The target is phosphoglycerate mutase family 5 from Streptococcus.

Target sequence: MQATPALREWNLGKLEGAKISTISAIYPQQMDAFRHNLARFQNEIFDAESVYETTKRTCDFIKSLKGKELDTVLIVGHGANLTASIRTLLGYETGELRKNGGLDNASVTILTTDDFEHYHLDTWNDTSYMED

Starting antibody Fv, with heavy (HC) and light (LC) chains each numbered sequentially: VH: DVQLVESGGGLVQPGGSRKLSCAASGFKISNYNTHWVRQAPEMGLEWVAYIRASDDVTYYGDTVKGRFTISRDNPKNTLFLQMTSLRSEDTAMYYCARPARPYAFDGNALGYWGQGTSVTVSS VL: NIMLTQSPSSLAVSAGERVTMSCKSTQSVLDPGFNKNALAWYQQKPGQSPKLLIYWASDRHSGVPDRFTGSGSGTDFTLTINSVQPEDLAVYYCHQNLDGRTFGGGTKLEIK

Computed backbone of the complex, before any changes:
């Protein structure tokens, strides 16, 4: 088991701890952008990490596993970061990284790859193992 | 040798249907987002649709949404465009295309294009 | 949708001349997922399919001659051909895919 700062949660700056109704009243277009269209999210307004900064560190870590002769790797991380970063690996455009919500806590997402360049989605946001 | 070869065009009556094919070679279509782009006679380019390689999610331009369906057969390495409820403004050369790289790090710029297949919608 | 306006709609120049053409977007095309402008330039010669010239606003695609240069940021972009060759006769299209996927109307380059 190894820990890396590359997998730390997305630093959301002024959005951290803020009440959604309050932020939506003050920055309605930016909250809509954050929830549904990251192509329009202006992270500097909130002193937050950019989409680029967050996804690059996580994606670079995942790609660094190439050549380590690994068959199956478990990566444990945080929902906001992993939602954006996994969808980046899957070839989503920036405006689609958060569409239809993000990963639930303790959910399982499975990707496959032969070359650490092309990724295919096998399982997204599975929480069924927690039932019963 | 990346190649994309479109087929299935021709003359169609308004309200009719047509299915276009794009045979790919030199790469696995399952690894690349693939697109349809069209060009009406003496007009500019219009993006039509794409299908994402990683999960088969599809996207459509506003002018064709609800009438066209993009799909593929990965074992046959072939992309399709099923067109229904055809209108005269759908008359165009239809190209299939893919990005130069497997990832969107090149901005999803379309580095490889087929030669096109012509669809004419006329009474 | 982000709209692209190209200008001029056409121009004619002599071989060896420098040519510039403009693409303006209604909104910024800066992609915060890549920290680059999601703008490309395509060349379409008569009777041919489009051919990628420039991606990320300024990066030349493999095999594109050095005389082709893309520049600009935000909403204003330029394609420059430093010394036009006879084979550069084409229509040039800009394209954005930050939000939606839109082409400009094209600029037709003719050689006098």
């Amino acid at each position: 088991m190894q820990a890396t700062p590359a997998l730390r949660e997305w630093n959301l700056g002024k959005l951290e701890g803020a009440k959604i109704s309050t932020i939506s009243a003050i920055y309605p277009q930016q909250m809509d952008a954050f929830r549904h269209n990251l192509a329009r999210f202006q992270n500097e307004i909130f002193d937050a990490e950019s989409v680029y900064e967050t996804t690059k560190r996580t994606c670079d870590f995942i790609k660094s596993l190439k050549g380590k002769e690994l068959d199956t790797v478990l990566i444990v991380g945080h929902g906001a970061n992993l939602t954006a970063s996994i969808r980046t690996l899957l070839g989503y455009e920036t405006g689609e990284l958060r569409k239809n919500g993000g990963l639930d806590n303790a959910s399982v997402t499975i990707l496959t790859t032969d070359d650490f360049e092309h990724y295919h989605l096998d399982t997204w946001n599975d929480t069924s193992y927690m039932e019963d | 040798d990346v190649q994309l070869v479109e087929s299935g065009g021709g003359l169609v009556q308004p309200g009719g249907s047509r299915k276009l094919s794009c045979a790919a070679s030199g790469f696995k279509i399952s690894n690349y987002n693939t697109h349809w782009v069209r060009q009406a006679p003496e007009m500019g380019l219009e993006w039509v649709a794409y299908i994402r390689a990683s999960d088969d999610v599809t996207y459509y331009g506003d002018t064709v949404k609800g009438r066209f369906t993009i799909s593929r057969d990965n074992p046959k390495n072939t992309l399709f465009l099923q067109m229904t409820s055809l209108r005269s403004e759908d008359t165009a050369m239809y190209y299939c295309a893919r990005p130069a790289r497997p990832y969107a790090f090149d901005g999803n710029a379309l580095g490889y294009w087929g030669q096109g297949t012509s669809v004419t919608v006329s009474s | 949708n982000i709209m692209l306006t190209q200008s001029p709609s056409s121009l004619a120049v002599s071989a060896g001349e420098r040519v510039t053409m403009s693409c303006k977007s209604t909104q910024s095309v800066l992609d915060p997922g890549f920290n680059k402008n999601a703008l490309a330039w395509y060349q379409q010669k008569p009777g041919q399919s489009p051919k990628l010239l420039i991606y990320w606003a300024s990066d030349r695609h493999s095999g594109v001659p050095d005389r082709f240069t893309g520049s600009g940021s935000g909403t204003d972009f330029t394609l420059t051909i430093n010394s036009v060759q006879p084979e550069d006769l084409a229509v040039y299209y800009c394209h954005q895919n930050l939000d939606g996927r839109t082409f400009g109307g094209g600029t037709k380059l003719e050689i006098k």

All structures and binding outcomes below are computed predictions, not measurements.

## Trial 1

HC A104V/D106Y with LC P32S is expected to help. LC S32 gives up the proline's contacts with target Y52 and T94, forms a backbone hydrogen bond with A39 and rests against R40. Replacing proline frees a backbone amide, which may suit this loop. HC V104 only grazes the target and HC Y106 makes no lasting contact, so the credit cannot be assigned. All three changes are carried forward.

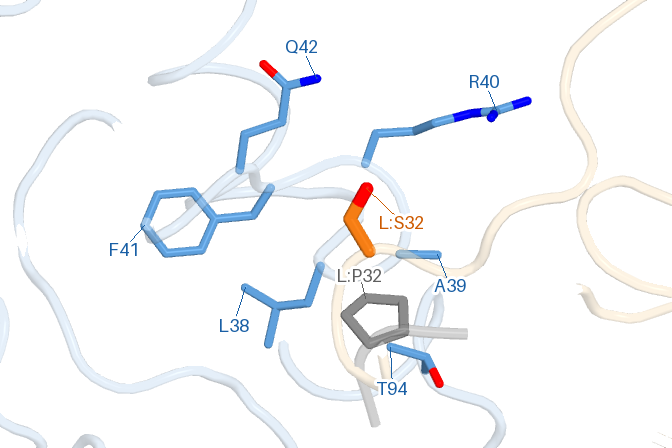
LC P32S near target A39, R40 and T94, with the old side chain gray, the new one orange and target residues blue. Here and below, any dashes link polar atoms that lie close in one sampled model; the discussion ignores those that don't recur across predictions.

## Trial 2

HC D55V/Y59R/R101I is expected to hurt. Valine cannot keep the hydrogen bond from HC D55 to target Y92. HC R59 trades tyrosine's hydrogen bond and packing with target E96 for a salt bridge, but nearby target K99 may repel it. HC I101 loses only a faint contact with target E117.

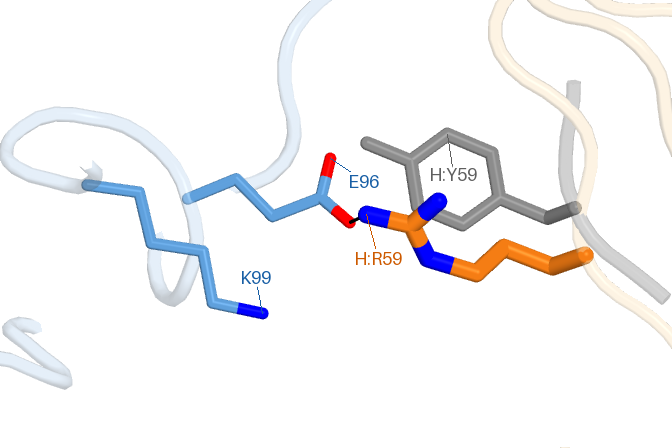
HC Y59R with target E96 and K99.

## Trial 3

HC S54R/Y59I with LC F34Y is expected to hurt. HC R54 still touches target L90 but lacks serine's hydrogen bond to its backbone, and HC I59 loses target E96. These losses plausibly outweigh the added contact between LC Y34 and target V51.

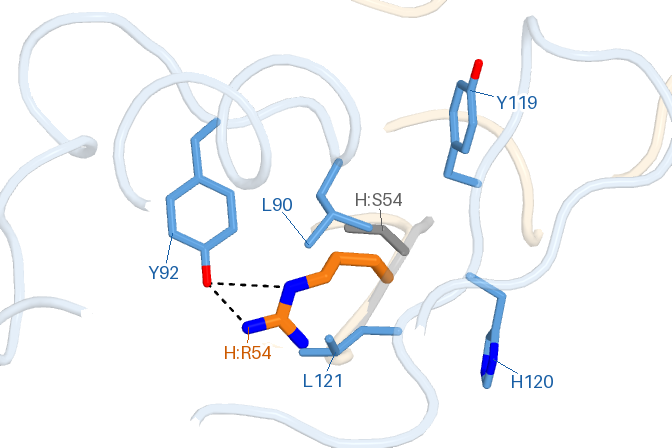
HC S54R beside target L90, Y92 and L121.

## Trial 4

The combination of HC N31Q/Y103K and LC R101G is expected to hurt. HC Q31 loses the hydrogen bond to target H120. HC K103 gives up tyrosine's contacts with target L89 and E117 and puts a positive charge beside K63. Glycine removes the salt bridge between LC R101 and target E93. Any of these could contribute.

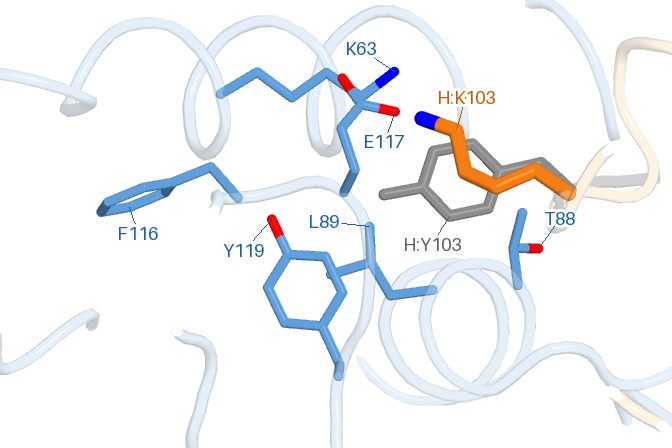
HC Y103K near target K63, L89 and E117.

## Trial 5

Changing HC N31A/F105A and LC L98F is expected to hurt. HC A31 cannot hydrogen-bond to target H120, and HC A105 loses the ring's contacts with target Y52, T55, K56, C59 and T88. LC F98 sits more closely against target A39 and R40 than leucine does. The separate effects are unresolved.

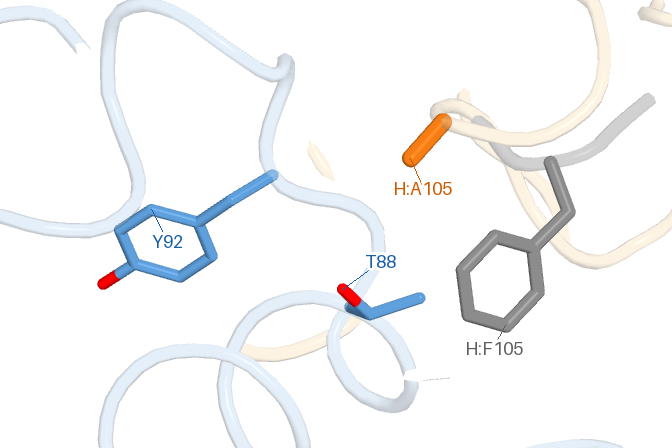
HC F105A near target T88 and Y92, with the old binder laid onto the new pose.

## Trial 6

HC S54L/V104E with LC D31S is expected to hurt greatly. The variant has no reliably predicted binding position, so its contacts are unknown. Previously, HC S54 hydrogen-bonds to the backbone of target L90, LC D31 hydrogen-bonds to T94, and HC V104 skims T88, Y92 and T94. Disturbing polar anchors on both chains while adding a charge may be too disruptive.

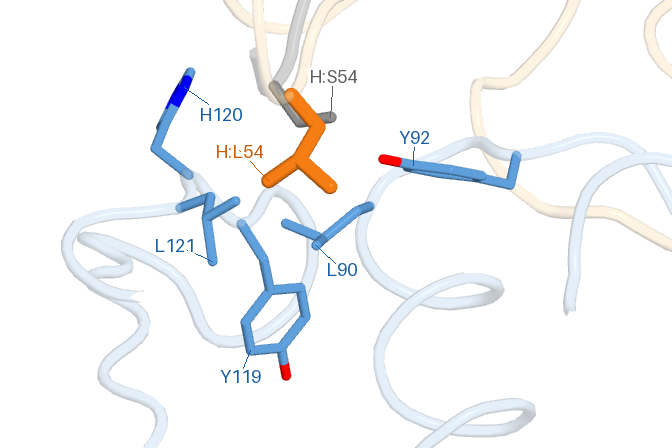
HC S54L near target L90, Y92 and L121, with the variant laid onto the earlier design's pose.

## Trial 7

HC Y103R is expected to make little difference. Arginine keeps tyrosine's contact with target L89 and its hydrogen bond to the E117 backbone, both absent with lysine. A new salt bridge to target E117 may offset repulsion from K63. The best design so far retains tyrosine.

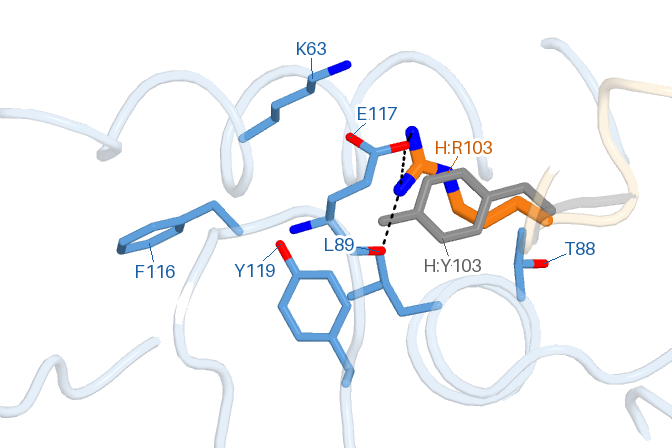
HC Y103R with target K63, L89 and E117.

## Trial 8

Together, HC N31D and LC G33D/N97P are expected to hurt severely. LC D33 gains a salt bridge with target R98 but loses glycine's backbone hydrogen bond to Y52. HC D31 loses its bond to target H120, while LC P97 remains marginal to the interface. The binder shifts, gaining contacts with target E93 but breaking hydrogen bonds to H118 and Y92, apparently a poor exchange.

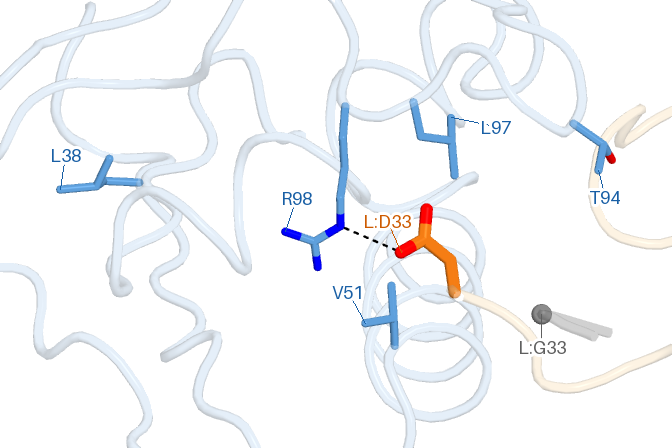
LC G33D near target V51, T94 and R98.

## Trial 9

LC H61D is expected to leave binding about the same and is not kept. Neither side chain makes lasting contact with the target, so the added charge probably has little to act on.

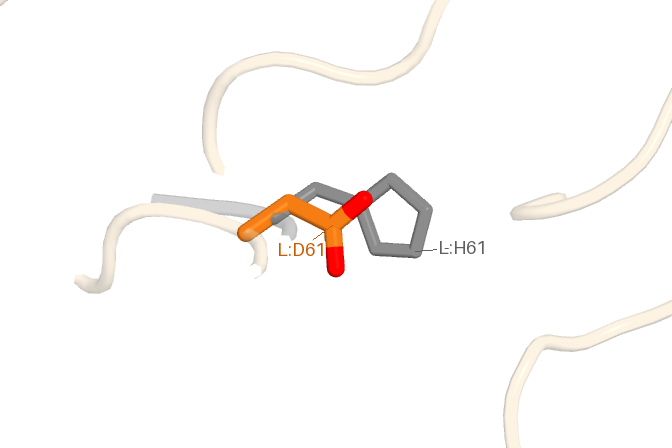
LC H61D, with no target residue close enough to be drawn.

## Trial 10

On its own, HC N31L is expected to hurt. Leucine still lies against target H118 but cannot form asparagine's hydrogen bond to H120. Glutamine, alanine and aspartate also lose that bond in their trials, which suggests a preference for a short, neutral amide here.

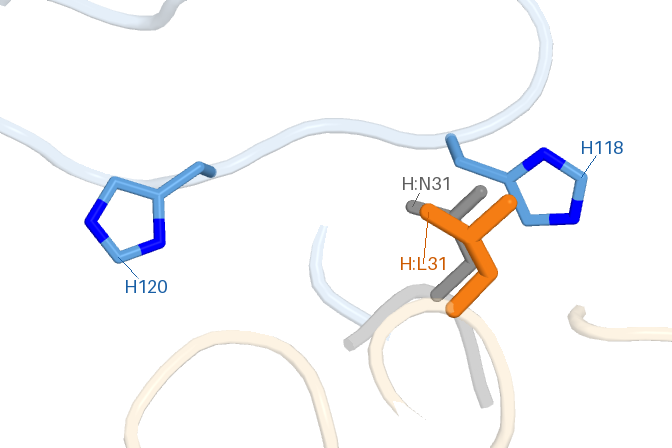
HC N31L with target H118 and H120.

## Trial 11

HC S30V/R52K with LC S32K is expected to hurt. HC V30 touches target H120 but loses the backbone hydrogen bond to it. HC K52 stays against target Y92 and adds a salt bridge to E96, while LC K32 keeps serine's contacts and reaches Q42. The lost bond, or a lysine placed near target R40, may outweigh these gains.

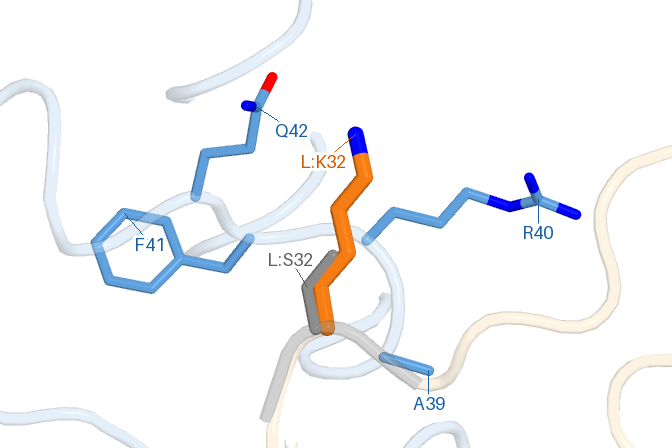
LC S32K beside target A39, R40 and Q42.

## Trial 12

HC P99Q is expected to help and is carried forward. Neither residue holds a contact with the target, so the contacts do not explain the gain. Removing proline may let the HC CDR3 loop settle more favorably.

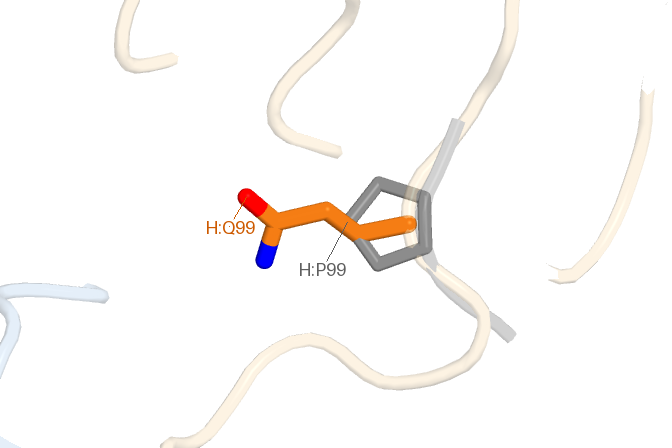
HC P99Q, with no target residue close enough to be drawn.

## Trial 13

HC S30T/Y50F/F105E is expected to help. HC T30 preserves the backbone hydrogen bond to target H120. HC F50 loses only faint contacts with target E93 and E96, but HC E105 gives up all of phenylalanine's packing, so that ring is dispensable in this setting.

HC R101 now hydrogen-bonds to target H118 and the E117 backbone, while HC Y32 loses H118. HC Y103 moves to target E93 and T94, and HC V104 to Y52. This apparent rearrangement of CDR3 may explain the gain, though no single change is isolated. All three enter the best design so far.

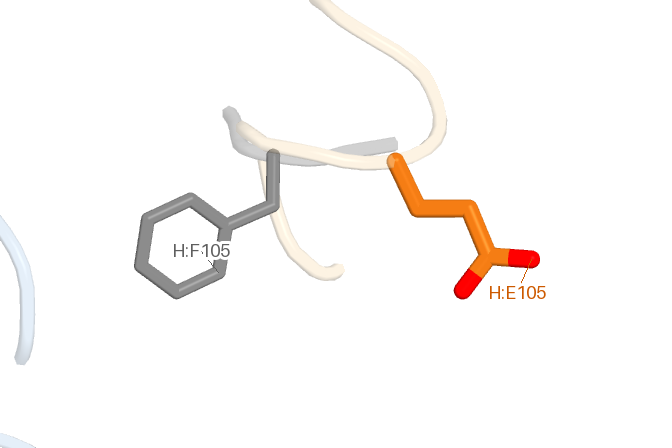
HC F105E, with the old binder laid onto the new pose and no target residue close enough to be drawn.

## Trial 14

HC R101Y with LC S28I/G33D is expected to hurt greatly. HC Y101 loses arginine's hydrogen bonds to target E117 and H118, while LC I28 keeps the backbone bond to R40. LC D33 replaces glycine's backbone bond to target Y52 with side-chain bonds to the V51 and Y52 backbone. HC Y103 and V104 also lose their new contacts, suggesting that the CDR3 arrangement is disrupted.

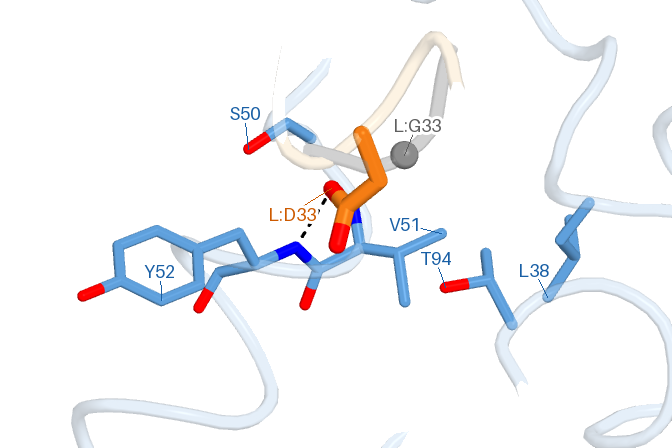
LC G33D beside target V51, Y52 and T94.

## Final design

The best design comes from trial 13 and carries HC S30T/Y50F/P99Q/A104V/F105E/D106Y and LC P32S. Its interface is confidently modelled, and it is predicted to bind far better than the start.

Final sequence: VH: DVQLVESGGGLVQPGGSRKLSCAASGFKITNYNTHWVRQAPEMGLEWVAFIRASDDVTYYGDTVKGRFTISRDNPKNTLFLQMTSLRSEDTAMYYCARQARPYVEYGNALGYWGQGTSVTVSS VL: NIMLTQSPSSLAVSAGERVTMSCKSTQSVLDSGFNKNALAWYQQKPGQSPKLLIYWASDRHSGVPDRFTGSGSGTDFTLTINSVQPEDLAVYYCHQNLDGRTFGGGTKLEIK

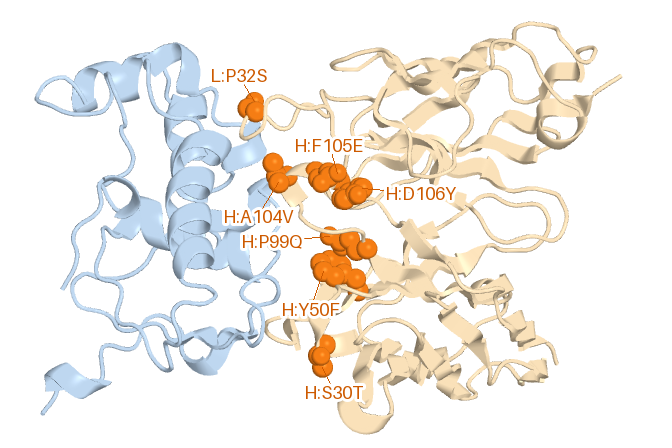
The final complex, with the target pale blue, the binder pale orange and side chains that differ from the start as orange spheres.

## What the predictions favor

Around target E117 to H120, the predictions favor a small hydroxyl side chain at HC 30, asparagine at HC 31 and arginine at HC 101. Only the asparagine is tested alone, and its bond to target H120 is absent from the final model, so that bond may not be the whole explanation.

Along target L90 to E96, they favor hydrogen-bonding side chains: HC S54 for the L90 backbone, HC R52 and D55 for Y92, HC Y59 for E96, and HC Y103 and LC D31 for T94. Target E93 pairs with HC N108 and the positive charge of LC R101.

Near target A39, R40 and Y52, they favor small residues at LC 32 and 33 that bond through the backbone, with nonpolar packing from LC F34, LC L98 and HC V104. In CDR3, glutamine is favored over proline at HC 99 despite making no lasting contact.

The changes to avoid, mostly judged in combination, are bulky residues at HC 54, aspartate at LC 33, and the replacement of polar anchors with nonpolar side chains. An added salt bridge does not by itself predict better binding, particularly beside a like charge such as target K63 or K99.